# An antibody Fv against the galactitol utilization operon repressor

The target was the galactitol utilization operon repressor of Enterobacteriaceae, possibly a single domain of it.

Target sequence: MNSFERRNKIVDLINTQGSVLVMDLSNTFGISEVTIRADLRLLEEKGLVTRFHGGAAKPGSHLAEGDNQEVILEDRYQLASDPKKRIAQAGCGNG

Starting Fv, numbered sequentially along each chain: VH: QVQLVQSGAEVRKPGASVTVSCKTSGYTFTSHAIVWVRQAPGQGLEWMGVISPKRGKTYFAQKFKGRVTLTRDTSTSTVFMELSSLRSDDTAIYYCARLENLLKKNFLTLAIAFWGQGTLVTVSS VL: DIVMTQSPLSLPVTPGEAASISCRSSQSLLYSPGNNYLDWYLQKPGQSPQLLIYLASNRYTGVPHRFSGSGSGTEFTLKISRVEAEDVGVYYCMQNYREETFGQGTKVEIK

All structures and binding outcomes here were computed, and none has been measured.

## CDR-H3 and the target helix

Design 1 carried heavy E100→A and L110→F in CDR-H3, and binding was expected to decrease relative to the starting design. Heavy E100 had only grazed target Q69, whereas heavy L110 had packed against target Q69, I72 and L73. The variant could not be placed reliably, so crowding by the rigid aromatic ring remained a guess.

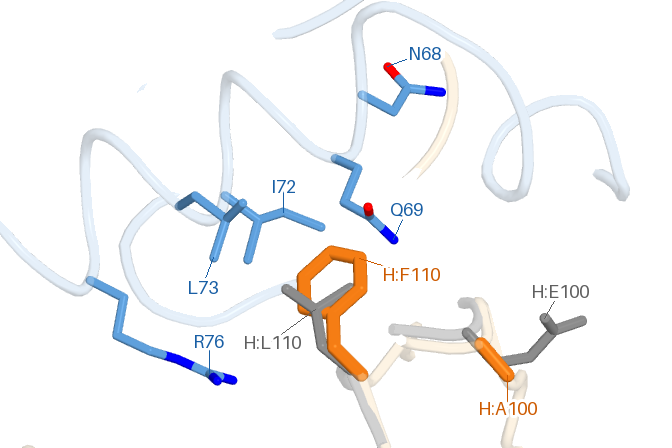
Heavy L110→F and E100→A laid onto the earlier pose near target Q69, I72 and L73, with old side chains gray, new ones orange and target residues blue. Each close-up shows one of several predicted models, with close polar atoms joined by dashes; the text counts only contacts that most of the models share.

Design 2 paired heavy L110→F with light E100→D in CDR-L3. Judged against the running best, still the start, it conferred diminished predicted binding. Light E100 had made a salt bridge with target R76 and a hydrogen bond to Y77, which the shorter aspartate might struggle to reach. Again no dependable pose emerged, and the shared phenylalanine was a suspect.

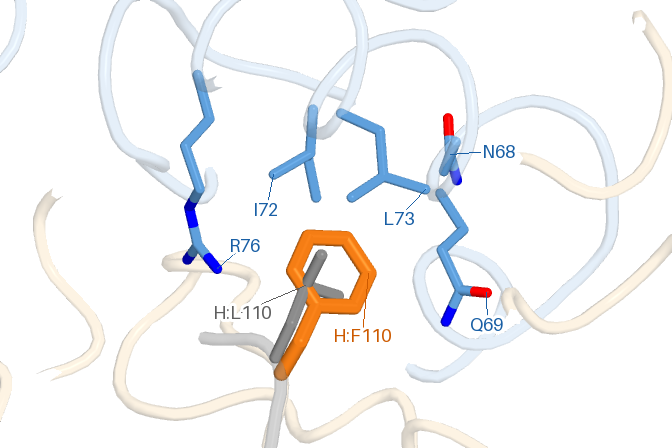
Heavy L110→F laid onto the earlier pose, beside target Q69, I72, L73 and R76.

In design 3, with heavy S52→A in CDR-H2 and heavy N101→S, N106→H and L110→Q in CDR-H3 introduced, predicted affinity fell. Heavy S52 had hydrogen-bonded to target E70, heavy N101 to target Q69 and the L63 backbone, and heavy N106 to the backbones of target E44 and R51. The pose was uncertain, but alanine lacks the hydroxyl, and glutamine put a polar group against a largely hydrophobic patch.

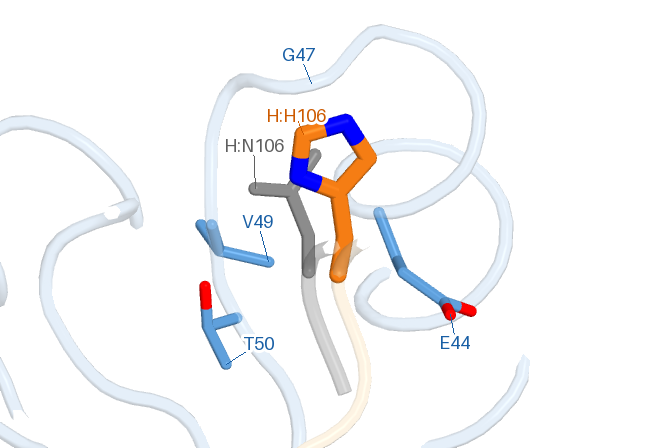
Heavy N106→H beside target E44, G47, V49 and T50.

## Around the target strand and H53

Design 4 made light P33→E and Y37→E in CDR-L1, and binding was expected to increase greatly over the running best. Light Y37 had hydrogen-bonded to the backbone of target H53. The glutamate still packed there but bonded to the histidine side chain, a plausible partner for a carboxylate. Light position 33 went from brushing target R41 to having no consistent contact. Elsewhere, heavy S31 gained a backbone bond with target G66, and heavy W47 traded packing on target Y77 for a hydrogen bond. The contacts pointed toward light E37, though it was not tested alone. Both mutations were carried forward.

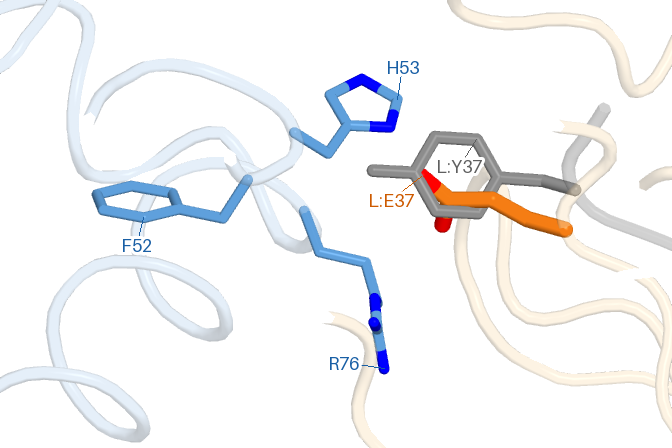
Light Y37→E beside target F52, H53 and R76.

Design 5 combined light E37→D in CDR-L1 with light Y97→L in CDR-L3. Against the new running best, it conferred weaker predicted binding. Aspartate kept the hydrogen bond to target H53 but lost the packing, and leucine only skimmed the histidine that light Y97 had packed against. This suggested that H53 favored close packing as well as a polar partner.

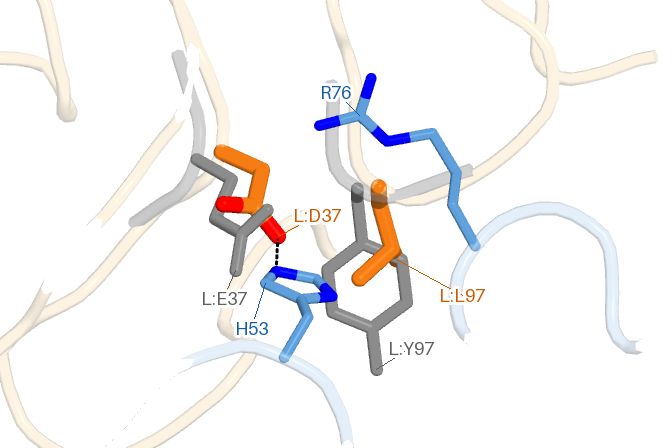
Light E37→D and Y97→L beside target H53 and R76.

With heavy F107→P in CDR-H3 and light R98→K in CDR-L3, the predicted affinity of design 6 dropped. Heavy F107 had lain against target R51 and F52, while proline scarcely reached F52. Light position 98 made only marginal contact with target R76 either way. The binder shifted, and heavy R55 lost its salt bridge to target D67. Losing the aromatic ring seemed the likelier cause.

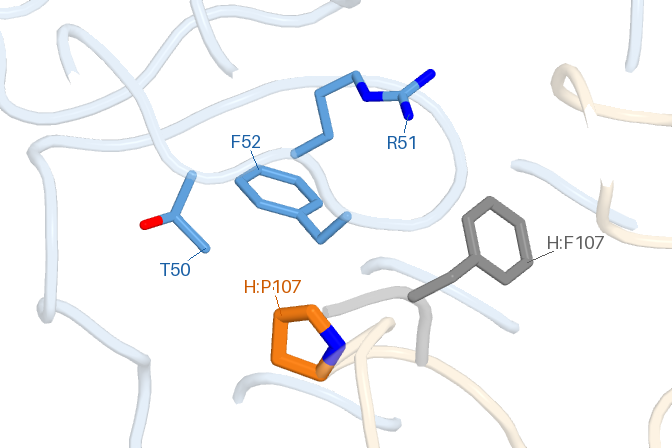
Heavy F107→P near target T50, R51 and F52, with the old binder laid onto the new pose.

## CDR-H2 and the other helix-facing loops

Design 7 brought heavy R55→L and Y59→E in CDR-H2 together with light N96→T and Y97→R in CDR-L3. Binding was expected to decrease sharply relative to the running best. Heavy R55 had formed salt bridges with target D67 and E70, and heavy Y59 had covered target L73, E74 and Y77. Light N96 had bonded through its backbone to target R76, and light Y97 had packed on target H53. No reliable pose was found, but removing a positive charge and adding a negative one probably suited this acidic helix poorly.

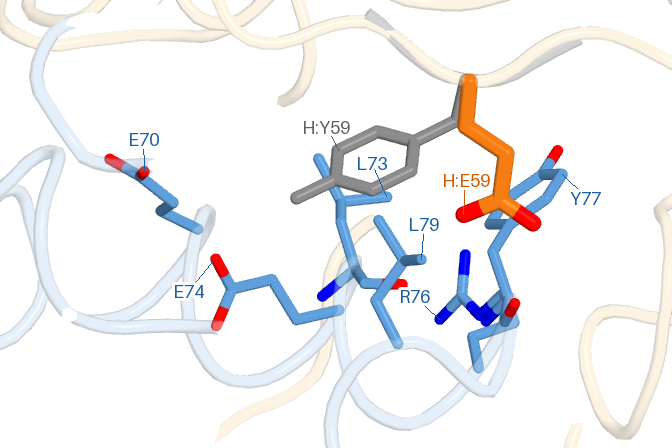
Heavy Y59→E laid onto the earlier pose, near target E70, L73, E74 and Y77.

Design 8 carried heavy S31→V in CDR-H1, along with heavy R55→H, N101→Y and F107→W. Compared with the running best, it conferred much poorer predicted binding. Valine packed on target A64 in place of the backbone bond to G66, and histidine replaced the salt bridges with a hydrogen bond and packing at target E70. Tyrosine packed on target L63 and Q69, exchanging the asparagine's hydrogen bonds for one to the Q69 backbone. Tryptophan extended to target H53, while light E37 lost its bond to that residue. The added bulk apparently did not repay the disturbed polar contacts.

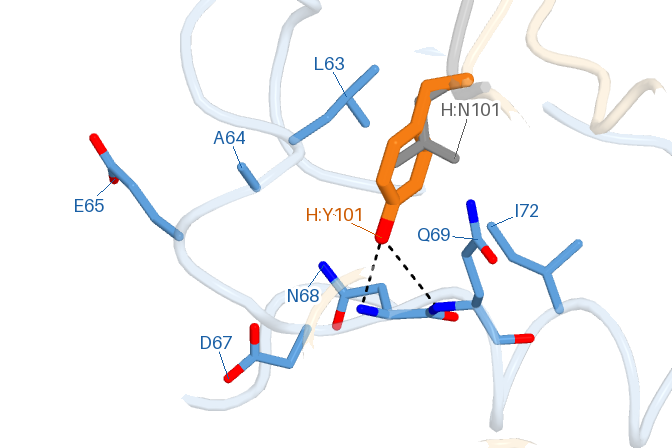
Heavy N101→Y among target L63, A64, E65, N68 and Q69.

Once design 9 introduced heavy S31→E, R55→N and L99→G (CDR-H3) with light S32→N (CDR-L1), predicted affinity fell steeply. Besides the contacts of heavy S31 and R55, this put at risk the packing of heavy L99 on target L73, its backbone bond to Q69, and the hydrogen bond from light S32 to target R51. Glycine may have left a gap and loosened the loop, but without a trustworthy pose the cause stayed open.

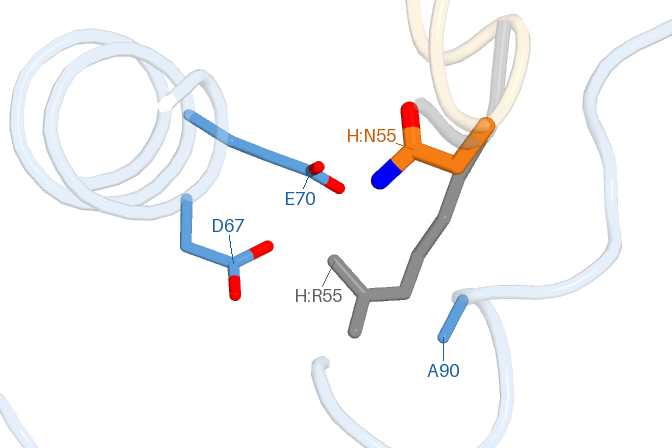
Heavy R55→N laid onto the earlier pose, beside target D67 and E70.

For design 10, with heavy R55→K, N106→I and F107→P and light N96→D, binding was expected to be far below the running best. Lysine stayed against target E70 without the salt bridges, while aspartate gained one with target R76. Isoleucine packed on target T50 and R51 but lost the hydrogen bonds to E44 and R51, and proline packed only on F52. The pose moved, plausibly because CDR-H3 had lost part of its hold on the strand.

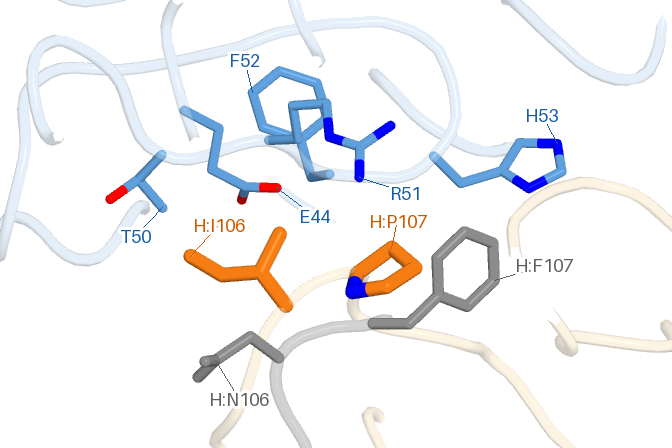
Heavy N106→I and F107→P near target E44, T50, R51 and F52, with the old binder laid onto the new pose.

Design 11 made heavy E100→P and L110→W, which conferred greatly diminished predicted binding against the running best. It could not be positioned with confidence. Proline may have strained CDR-H3, and tryptophan may have been too large for the leucine's site on target Q69, I72 and L73.

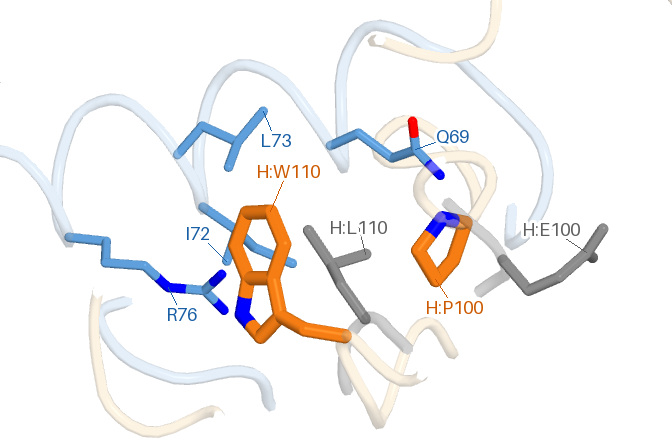
Heavy L110→W and E100→P laid onto the earlier pose, near target Q69, I72, L73 and R76.

With heavy R55→K and light N96→Q introduced in design 12, predicted affinity rose. Glutamine kept the backbone bond to target R76 and added a side-chain bond, perhaps through its longer reach. Heavy N101 gained a bond to the target E65 backbone. Lysine gave up both salt bridges and hardly met target E70, so those bridges were evidently dispensable here. Both mutations joined the running best.

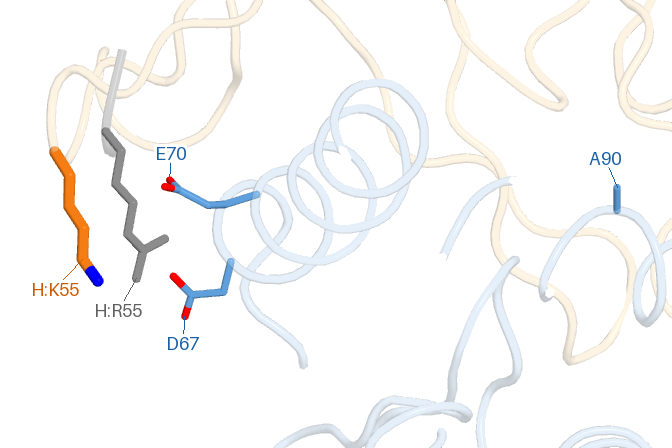
Heavy R55→K beside target D67 and E70.

## The heavy loops across helix and strand

Design 13 changed heavy N101→K and F107→L, and binding was expected to decrease markedly from the running best. The asparagine had linked the target E65 backbone and Q69, and the phenylalanine had covered target R51 and F52. No credible pose resulted. Lysine cannot both donate and accept hydrogen bonds as an amide does, and leucine lacks a flat ring, so either could have contributed.

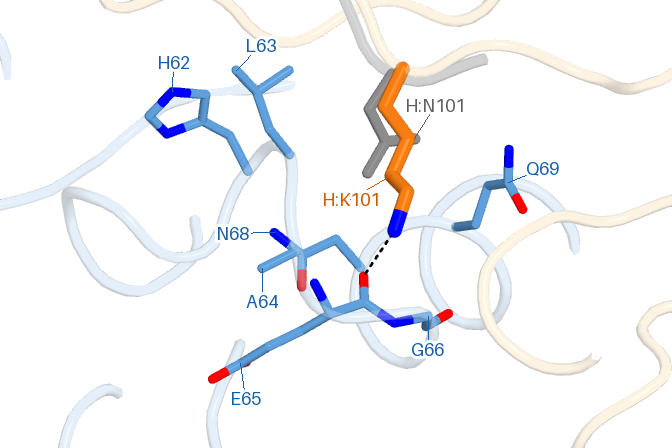
Heavy N101→K near target L63, E65, G66 and Q69.

Design 14 combined heavy S31→D and N106→I with light E33→S and Y97→L. Set against the running best, it conferred far weaker predicted binding. Aspartate kept the backbone bond to target G66 and added another hydrogen bond there. However, isoleucine again lost the bonds to target E44 and R51, and leucine again left target H53. Serine removed a salt bridge that light E33 had by then formed with target R41. The pose shifted, probably reflecting these combined losses.

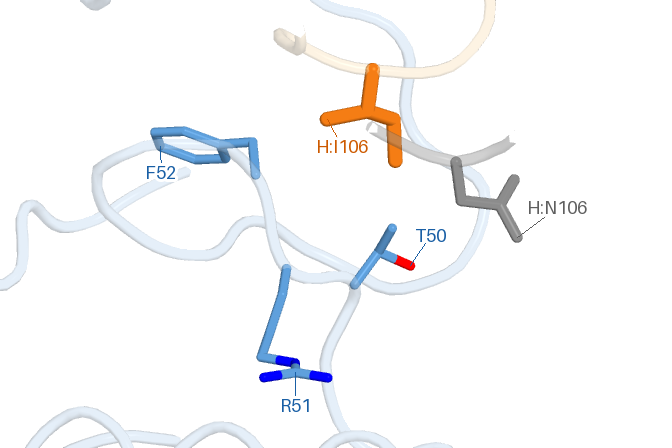
Heavy N106→I near target T50, R51 and F52, with the old binder laid onto the new pose.

In design 15, with heavy S31→D, K54→R (CDR-H2) and K105→G (CDR-H3) plus light L30→T (CDR-L1), predicted affinity increased. Arginine kept the salt bridge to target D67, added packing on G66, D67 and E70, and bonded to E70 through its backbone. Neighboring heavy P53 now packed on target Q69 and E70. Aspartate retained the bond to target G66 but sat near the like-charged E65. Heavy 105 and light 30 had no lasting target contact before or after. The arginine was the most plausible contributor, though not isolated, and all four mutations were carried forward.

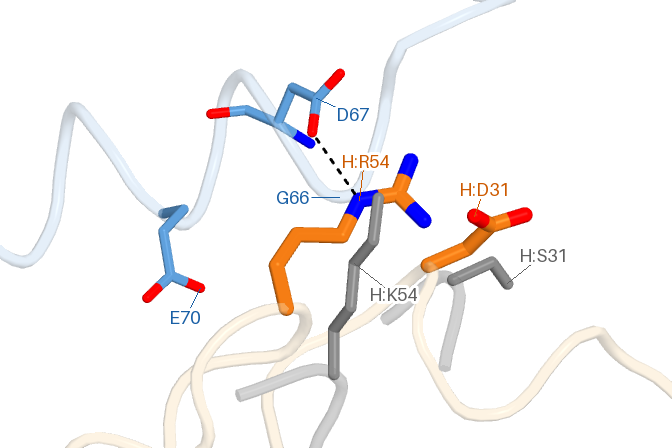
Heavy K54→R and S31→D beside target G66, D67 and E70.

With heavy L108→F in CDR-H3 and light Q96→W, design 16 was expected to bind far more weakly than the running best. Phenylalanine kept the backbone bond to target R51 and spread its packing from N68 to T50, R51, F52 and I72. Tryptophan packed on target R76 and bonded to it through the backbone, replacing the glutamine's side-chain bond. Heavy N101 lost its bond to target E65. The contacts did not fully explain so large a drop.

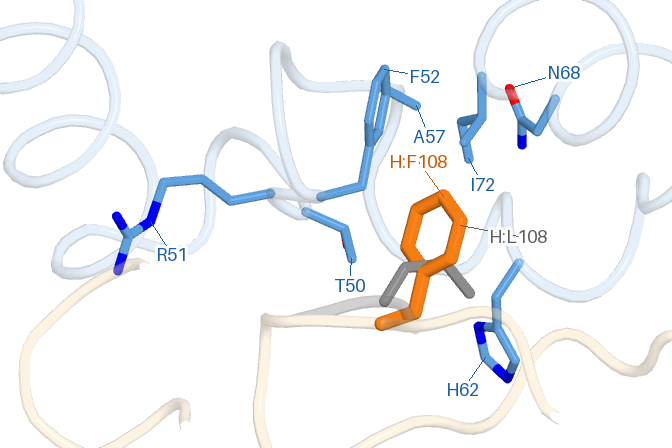
Heavy L108→F among target T50, R51, F52, N68 and I72.

## The interface as a whole

Design 15 was the best overall, with a confidently modelled interface and far stronger predicted binding than the start. It carried heavy S31→D, K54→R, R55→K and K105→G, and light L30→T, P33→E, Y37→E and N96→Q.

Final sequence: VH: QVQLVQSGAEVRKPGASVTVSCKTSGYTFTDHAIVWVRQAPGQGLEWMGVISPRKGKTYFAQKFKGRVTLTRDTSTSTVFMELSSLRSDDTAIYYCARLENLLKGNFLTLAIAFWGQGTLVTVSS VL: DIVMTQSPLSLPVTPGEAASISCRSSQSLTYSEGNNELDWYLQKPGQSPQLLIYLASNRYTGVPHRFSGSGSGTEFTLKISRVEAEDVGVYYCMQQYREETFGQGTKVEIK

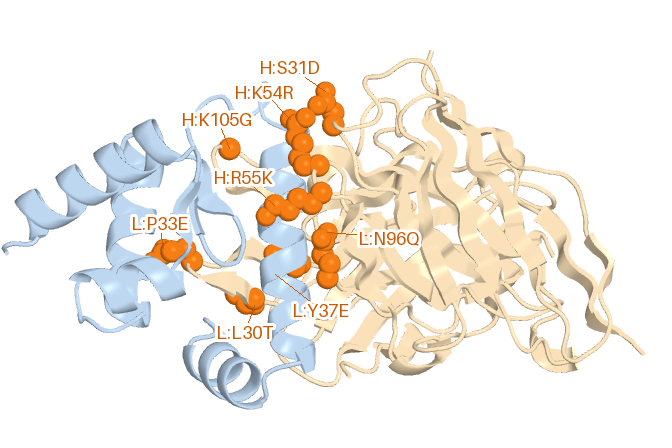
The final complex, with the target pale blue, the binder pale orange and side chains that differ from the start as orange spheres.

Since mutations always came in groups, each preference is an inference. On the target helix, the predictions favor arginine at heavy 54 against D67 and E70, small polar residues at heavy 52 and 101 for E70, E65 and Q69, and leucines at heavy 99 and 110 with tyrosine at heavy 59 around L73. Target R76 appears to suit glutamine at light 96 and glutamate at light 100.

Along the target strand, they favor heavy N106, F107 and L108, which supply backbone pairing with R51 and aromatic packing on R51 and F52. Target H53 appears to want glutamate at light 37 and tyrosine at light 97, with light E33 facing target R41.

The predictions argue against replacing heavy N101, N106, F107 or L110, shortening light E37 or E100, and adding bulky aromatics merely to gain contact.